# Nanobody mutations at an interface with acetolactate synthase small subunit

Target, an archaeal acetolactate synthase small subunit (possibly one domain of it): MKTIIFSVLCENVAGVMMRVSRCFTRRQINMDSITVGIEPSGLARMIILFQADDKMASFMRKVLLRLEPIVEVQMLEPENSIAREICLFRTRKLKEEEMSETIRLIQSAGGKVLEVREGTLIGEIGGSHEEVEHLLSSLGPDLLKEVARSGQVYLSRKGSDQDSGGI

Starting nanobody (VHH), numbered sequentially along the chain: QVKLQESGGGLVQPGESLTLSCAVSVRLSSFSSVGWYRQAPGKQREMVASITSSGSTFYLDSVKGRFTVSRDNTKNTVKLQMNSLKPEDTAIYYCNAVNYINFGFDAYWGQGTQVTVSS

Computed backbone of the complex, before any changes:
């Protein structure tokens, strides 16, 4: 069992997400993360993370490709990809000493302070899964009040010259 | 049904050492982080040390170099080695485990174990 990363390119039509989900549900595979964005072409790209061996991953790729709206399914390798996510978070009301230390931790991790209002801080970190977990863990559950994470997006380190040739 | 049980607290003299242990009822790898918090009477609870699933550690500045957090995934235990204890380390120490999920987080706490360093 290992983390499998699918980059799925599909038509942006009603019901496509449900049809993709059903392929995984029918085989009792949990999707650990899904991120979806619309590309300039108007197509949707889904990044799907799940646990499988290579045999099941190859099978799932073929299953997804049979769906009419699906244009492409790539299996990305974590070691040959850049992965990032955005995390927003809110603190409880902080004392002055806590606020100063929290700002230091956020900035040291490469995050940003977005707002400070009546002792409550809203911050942001864009980073790898590990970098996000690292900051959240350094702040801890007693300091944090709310957390919102986007899920990971992946980009292959290699890129594709074919994708850039037309437009 | 996540249960955390601390042990190893007690009364010690300044400069002595203690090892706290936390038994966790589920696999440690299922958490974003595990670690230790403490609360002295009349004070706010504070993070003492934590360790992430990837092995990164964090320490309160006042305990750096004296305390070491570790985990044993095969025994599902989290440990805090506390060396060179000082009276200001006197507190109830809580084991903590956290999962940071897409919206919110789940935090689990033990009942606490008392550490007293005589003044």
């Amino acid at each position: 069992m290992k983390t499998i990363i699918f980059s799925v390119l599909c038509e942006n039509v009603a019901g496509v997400m449900m049809r993709v989900s059903r392929c995984f549900t029918r085989r009792q595979i949990n999707m650990d993360s899904i991120t979806v964005g619309i590309e300039p072409s108007g197509l949707a790209r889904m990044i799907i993370l799940f646990q499988a061996d290579d045999k099941m991953a190859s099978f799932m790729r073929k299953v997804l490709l049979r769906l009419e709206p699906i244009v492409e399914v790539q299996m990305l390798e974590p070691e040959n990809s850049i992965a990032r996510e955005i995390c927003l978070f809110r603190t409880r009301k902080l004392k002055e000493e806590e606020m100063s230390e929290t700002i230091r931790l956020i900035q040291s991790a490469g995050g940003k302070v977005l707002e400070v209002r009546e002792g409550t801080l809203i911050g942001e970190i864009g980073g790898s899964h590990e970098e996000v977990e690292h900051l959240l863990s350094s702040l801890g559950p007693d300091l944090l009040k709310e957390v919102a994470r986007s899920g990971q997006v992946y980009l292959s380190r290699k890129g594709s010259d074919q994708d850039s040739g037309g437009i | 049904q996540v249960k955390l049980q601390e042990s190893g607290g007690g009364l010690v003299q300044p400069g002595e050492s203690l090892t706290l242990s936390c038994a966790v009822s589920v696999r440690l790898s299922s958490f974003s982080s595990v670690g230790w918090y403490r609360q002295a009477p009349g004070k706010q609870r504070e993070m003492v040390a934590s360790i992430t699933s990837s092995g990164s550690t964090f320490y309160l500045d006042s305990v750096k170099g004296r305390f070491t957090v570790s985990r044993d995934n095969t025994k599902n235990t989290v440990k805090l080695q506390m060396n060179s204890l000082k009276p200001e380390d006197t507190a109830i120490y809580y084991c903590n485990a956290v999962n940071y999920i897409n919206f919110g987080f789940d935090a689990y706490w033990g009942q606490g174990t008392q550490v007293t360093v005589s003044s």

All structures and effects on binding described here were computed by a prediction model, and none was measured in the laboratory.

## Round 1: S54->D/N96->D

The model indicated that S54->D/N96->D weakened the interface. Binder S54 in CDR2 had hydrogen-bonded to target E130, while binder N96 in CDR3 only grazed target P141. The variant could not be placed reliably. An aspartate beside E130 may have been repelled, although the two mutations could not be judged separately.

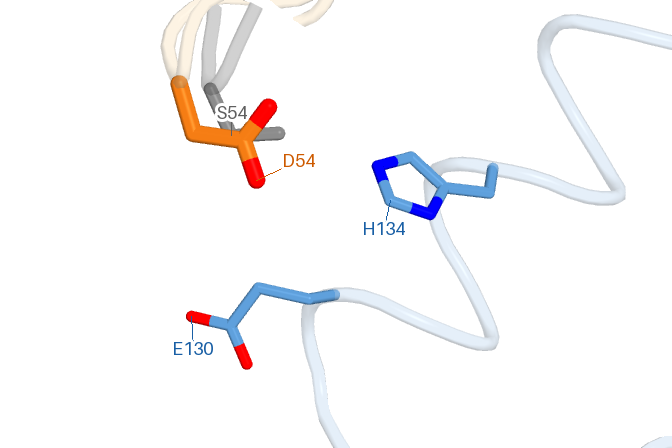
S54->D near target E130 and H134, with the old side chain in gray, the new one in orange and target residues in blue. Dashes in these pictures mark polar contacts in a single prediction; some don't hold up in repeat predictions, and the text doesn't count them.

## Round 2: S32->N

Relative to the current lead, still the starting design, S32->N gave a much poorer predicted binder. The CDR1 serine had hydrogen-bonded to target E133, and the variant had no dependable pose. Asparagine can also donate hydrogen bonds, so its greater size may have been the obstacle.

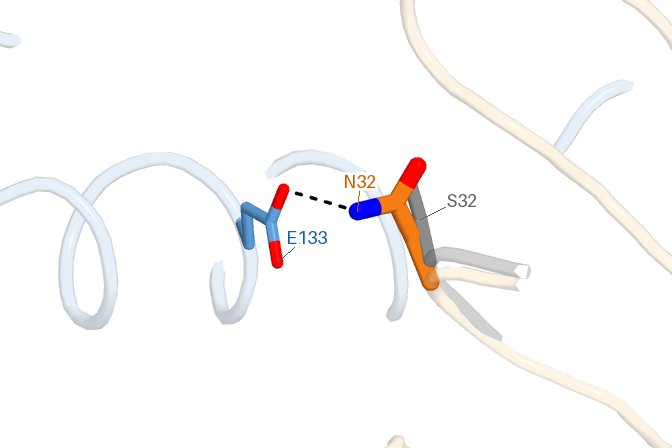
S32->N beside target E133.

## Round 3: N96->D/I101->S

The N96->D/I101->S variant gained predicted affinity and became the current lead. Both CDR3 positions remained marginal contacts, 96 with target P141 and 101 with target V147 and R149. Elsewhere, binder Y37 gained a hydrogen bond to the backbone of target D142, and binder S50 bonded to the backbone and side chain of target S137. Binder F58 lost its packing on target H134 and S137, as did binder W109 on D142. The benefit appeared indirect and could not be assigned to either mutation.

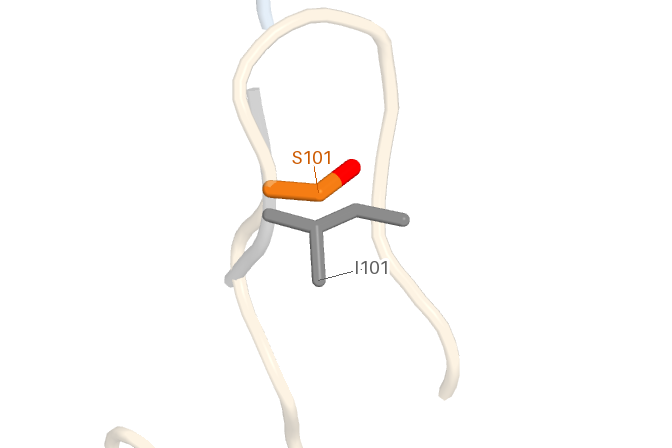
I101->S, with no target residue close enough to be drawn.

## Round 4: S32->E/F58->V

For S32->E/F58->V, predicted binding was greatly weakened, and no reliable pose emerged. Glutamate replaced binder S32, the hydrogen-bond donor to target E133, with a like charge. Valine shortened binder F58 in CDR2, which had rested against target L105 and S138. Either repulsion or lost packing could have been responsible.

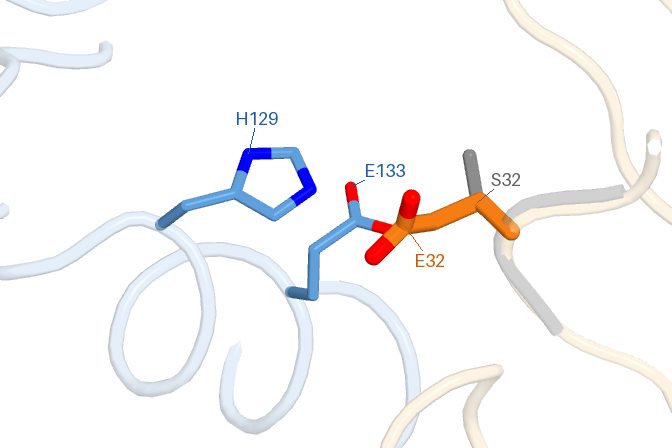
S32->E near target H129 and E133, with the variant superimposed on the earlier design's pose.

## Round 5: S56->R/A107->V

According to the model, S56->R/A107->V severely weakened the interface. Binder S56 in CDR2 had hydrogen-bonded to and packed against target H134, and binder A107 in CDR3 had lain against target P141. Both replacements added bulk at existing contacts, so crowding was plausible, but the variant's placement was too uncertain to confirm it.

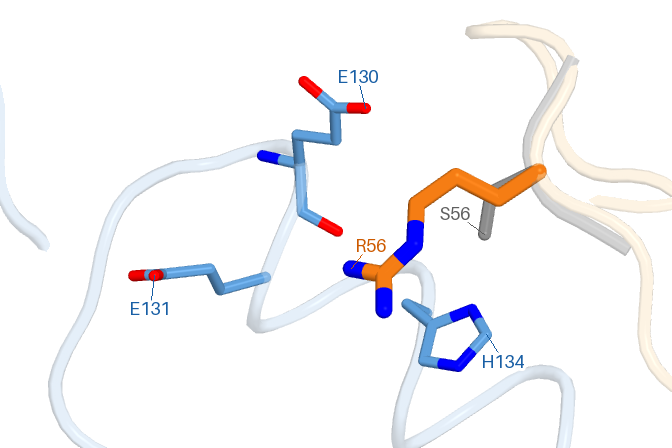
S56->R near target E130, E131 and H134, with the variant superimposed on the earlier design's pose.

## Round 6: I51->G

Compared with the current lead, I51->G produced a better predicted binder and was carried forward. This CDR2 position made only slight contact with target S137 before and after, so the contacts did not explain the gain. Glycine may have given the backbone more freedom to position the neighbouring binder residues.

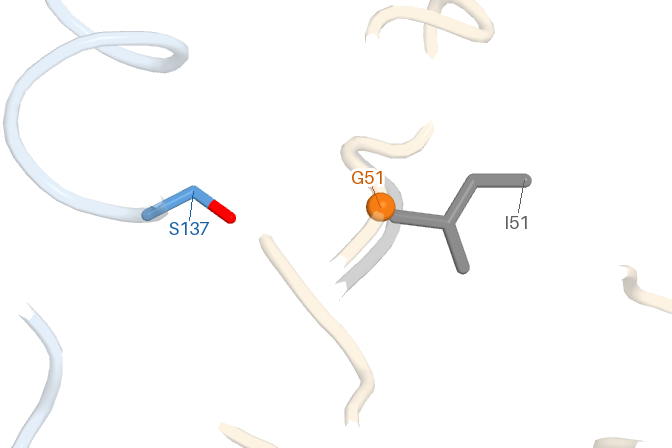
I51->G near target S137.

## Round 7: N102->Q

The N102->Q variant showed a gain in predicted affinity and became the current lead. Binder N102 in CDR3 had formed a backbone-to-backbone hydrogen bond with target R149. Glutamine instead bonded to the backbones of target I34 and S150 and packed against S150 and G151, suggesting that one extra methylene brought its amide within reach of new partners.

Binder F105 gained packing on target E146, and binder W109 regained it on target D142. The gain came despite lost contacts between binder F103, G104 and F105 and target A148, V147 and P141, respectively.

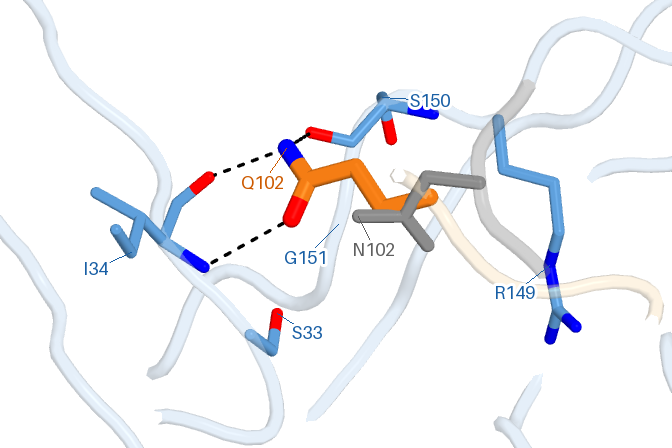
N102->Q among target S33, I34, R149, S150 and G151.

## Round 8: D96->N/Q102->N

The prediction for the double reversion D96->N/Q102->N was much weaker binding. Binder position 96, which by now packed on target P141, fell back to a glancing contact. Position 102 gave up target I34, S150 and G151 for its former backbone bond with R149. Binder S33 and Y37 also lost their hydrogen bonds to target S137 and D142. The return of older bonds, from binder S32 to target E133 and binder G104 to target V147, evidently did not compensate.

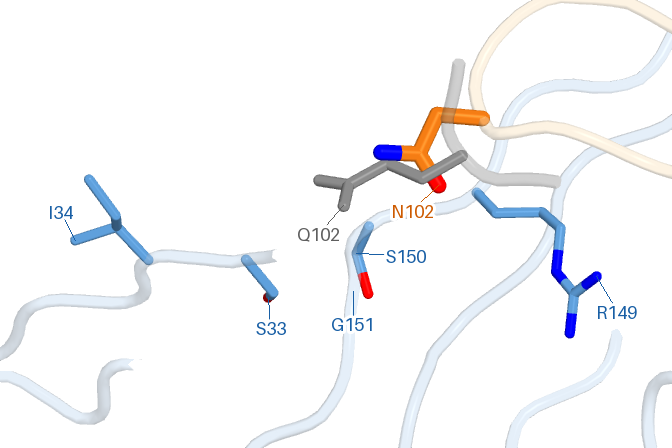
Q102->N among target S33, I34, R149, S150 and G151.

## Round 9: S33->D

The model found that S33->D sharply weakened the interface, leaving no trustworthy pose. Binder S33 in CDR1 had hydrogen-bonded to and packed against target S137. A larger, charged group was probably hard to accommodate so close to the target helix.

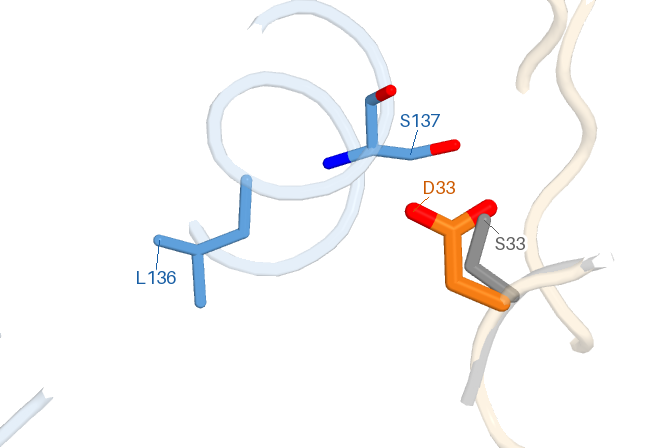
S33->D near target L136 and S137, with the variant superimposed on the earlier design's pose.

## Round 10: T57->S

Relative to the current lead, T57->S gave a roughly equivalent predicted binder and was not retained. Both residues at this CDR2 position only brushed target H134, so the threonine methyl group seemed dispensable. Binder F105 regained packing on target P141 without evident benefit.

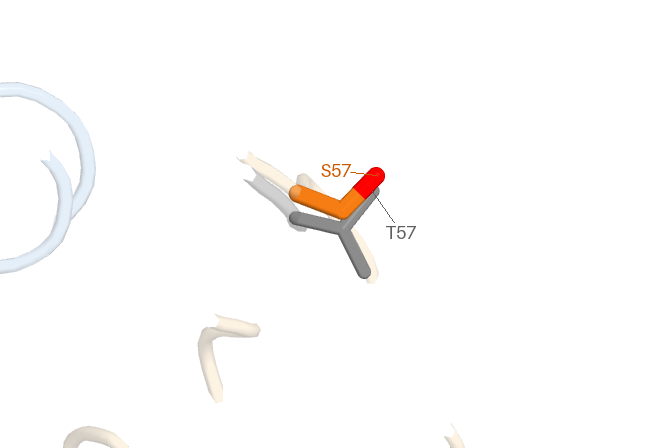
T57->S, with no target residue close enough to be drawn.

## Round 11: F103->I

The F103->I variant lost predicted affinity. Binder F103 in CDR3 had lightly touched target M31 and D32, whereas isoleucine lightly touched target V147. Neighbouring binder Q102 lost its bond to target I34 and its packing on S150 and G151, and the loop resumed its earlier backbone bonds with target R149 and V147. Phenylalanine may therefore have mattered by supporting the loop shape that positioned Q102.

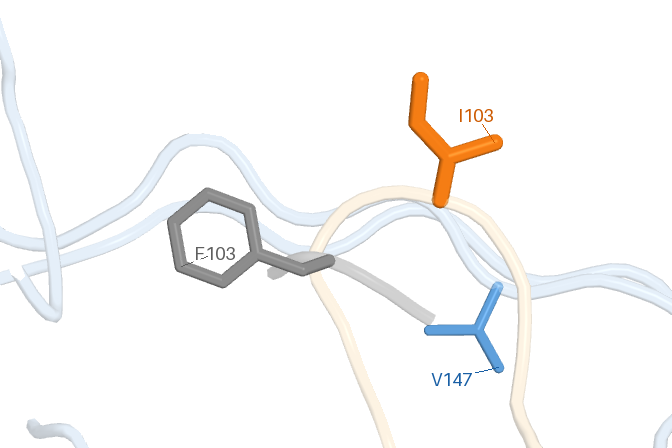
F103->I near target V147, with the old binder superimposed on the new pose.

## Round 12: F105->R

For F105->R, predicted binding was far weaker, and the variant could not be positioned with confidence. The ring of binder F105 in CDR3 had lain across target L144, K145, E146 and V147. A flexible, charged arginine was probably a poor cover for the nonpolar L144 and V147, despite the acidic residues nearby.

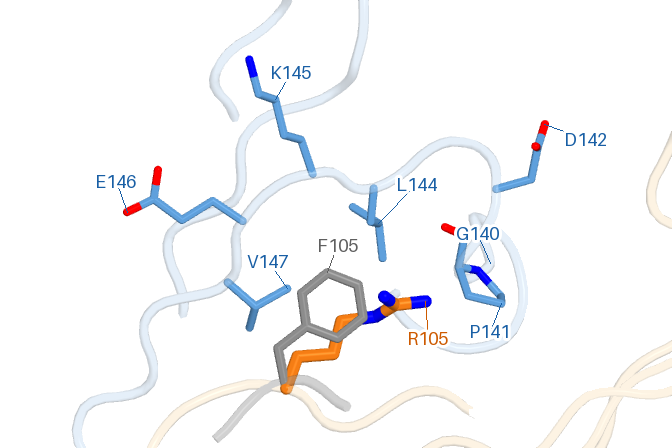
F105->R near target P141, D142 and L144 to V147, with the variant superimposed on the earlier design's pose.

## Round 13: S50->T/A107->S

The model indicated that S50->T/A107->S greatly weakened the interface. Binder S50 in CDR2 had bonded to the backbone and side chain of target S137, which threonine scarcely reached, while binder position 107 still packed on target P141. Binder S33 and Y37 lost their bonds to target S137 and D142, and binder S32 and F58 resumed contacts seen in the starting design. Disruption around S137 by the added methyl group was a plausible cause, but neither mutation was tested alone.

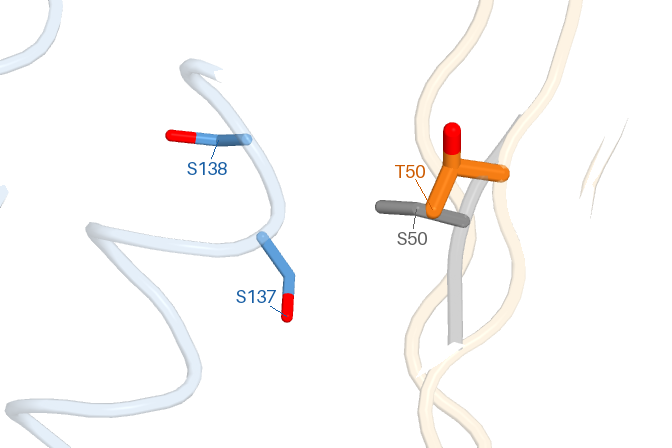
S50->T beside target S137 and S138.

## Round 14: T57->E

Against the current lead, T57->E yielded a comparable predicted binder and was not adopted. Glutamate, like threonine, made only marginal contact with target H134, consistent with a tolerant position at the edge of the interface. Binder F58 and A107 lost their packing on target L105 and P141, respectively, at no clear cost.

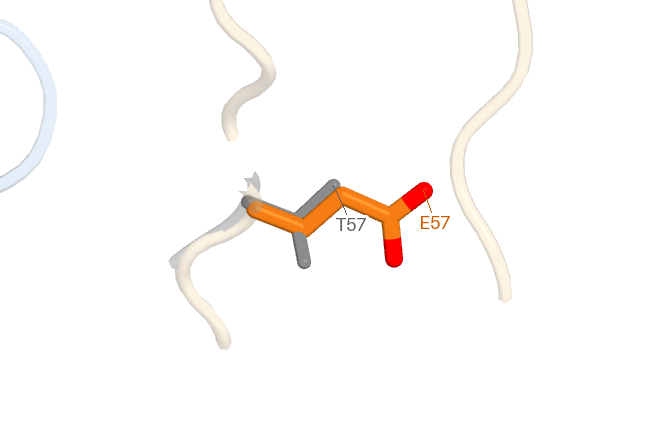
T57->E, with no target residue close enough to be drawn.

## Round 15: D96->H

The D96->H variant showed a large loss in predicted affinity. Histidine still packed on target P141, but binder Y37 lost its hydrogen bond and packing with target D142, and binder S33 no longer packed on target S137. Binder S32 and F58 again resumed their starting contacts. Aspartate, through its size or charge, may have helped seat the surrounding binder surface.

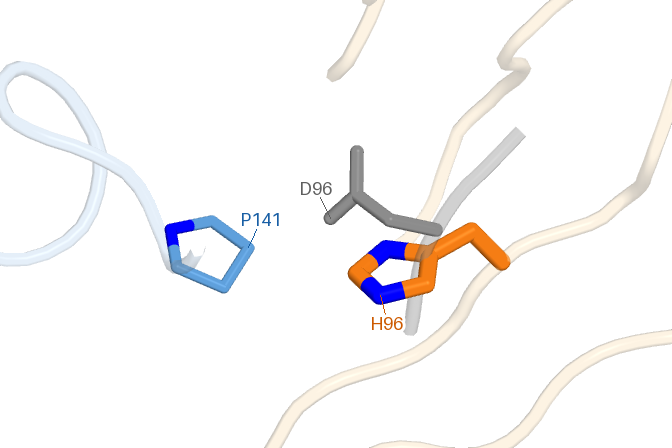
D96->H beside target P141.

## Round 16: S54->D

For S54->D alone, predicted binding was weakened. Binder S54 by now only grazed target E130, whereas aspartate hydrogen-bonded to and packed against target H134. However, binder T52 shifted from target E133 to H134, and binder S33 lost its contacts with target S137. As in round 1, a negative charge may have been unfavourable near this acidic stretch of helix.

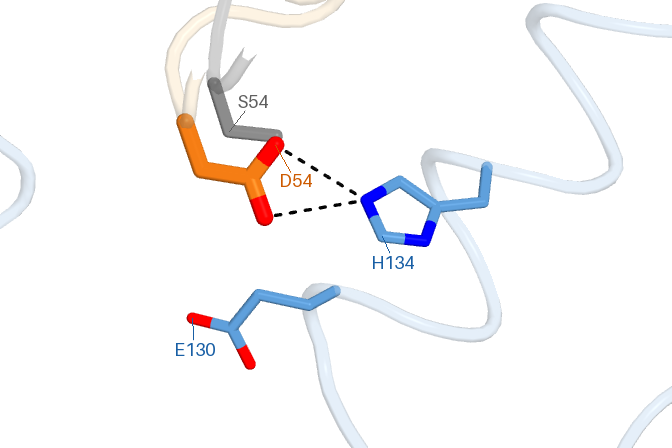
S54->D near target E130 and H134.

## Final design

The best design was the lead established in round 7, which carried I51->G/N96->D/I101->S/N102->Q. It was predicted to bind far better than the starting nanobody, with a confidently modelled interface.

Final sequence: QVKLQESGGGLVQPGESLTLSCAVSVRLSSFSSVGWYRQAPGKQREMVASGTSSGSTFYLDSVKGRFTVSRDNTKNTVKLQMNSLKPEDTAIYYCDAVNYSQFGFDAYWGQGTQVTVSS

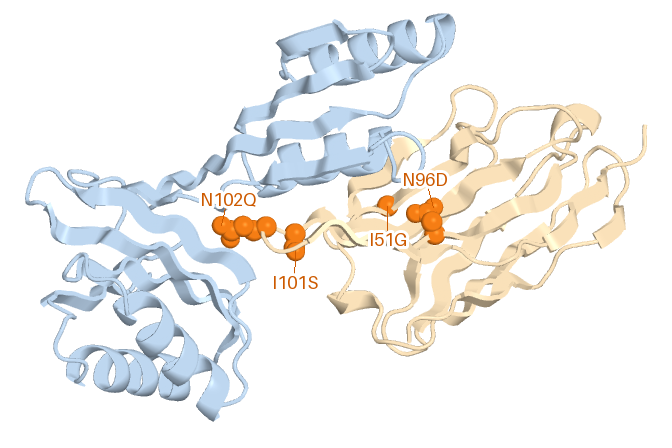
The whole final complex, with the target in pale blue, the binder in pale orange and side chains that differ from the start as orange spheres.

Along the target helix from E130 to S138, the predictions favored small, uncharged hydroxyl residues: binder S33 and S50 bonded to S137, and binder S56 to H134. Around target P141 and D142, they favored packing by binder Y37, V98 and W109, with aspartate at 96 and a salt bridge from framework R45, a contact never tested by mutation. Target L144 and V147 were covered by the aromatic rings of binder Y100 and F105. Glutamine at binder 102 reached the backbones of target I34 and S150, apparently supported by F103. Glycine was preferred to isoleucine at binder 51, and position 57 tolerated both substitutions tried.

The predictions disfavored larger residues at binder 32, aspartate at 33 or 54, histidine at 96, isoleucine at 103 and arginine at 105. Changes at 50, 56, 58 and 107 fared poorly only in pairs, so their individual costs remained uncertain. Overall, the predictions favored preserving the hydrogen bonds to target S137, D142 and I34, since new contacts elsewhere did not make up for losing them.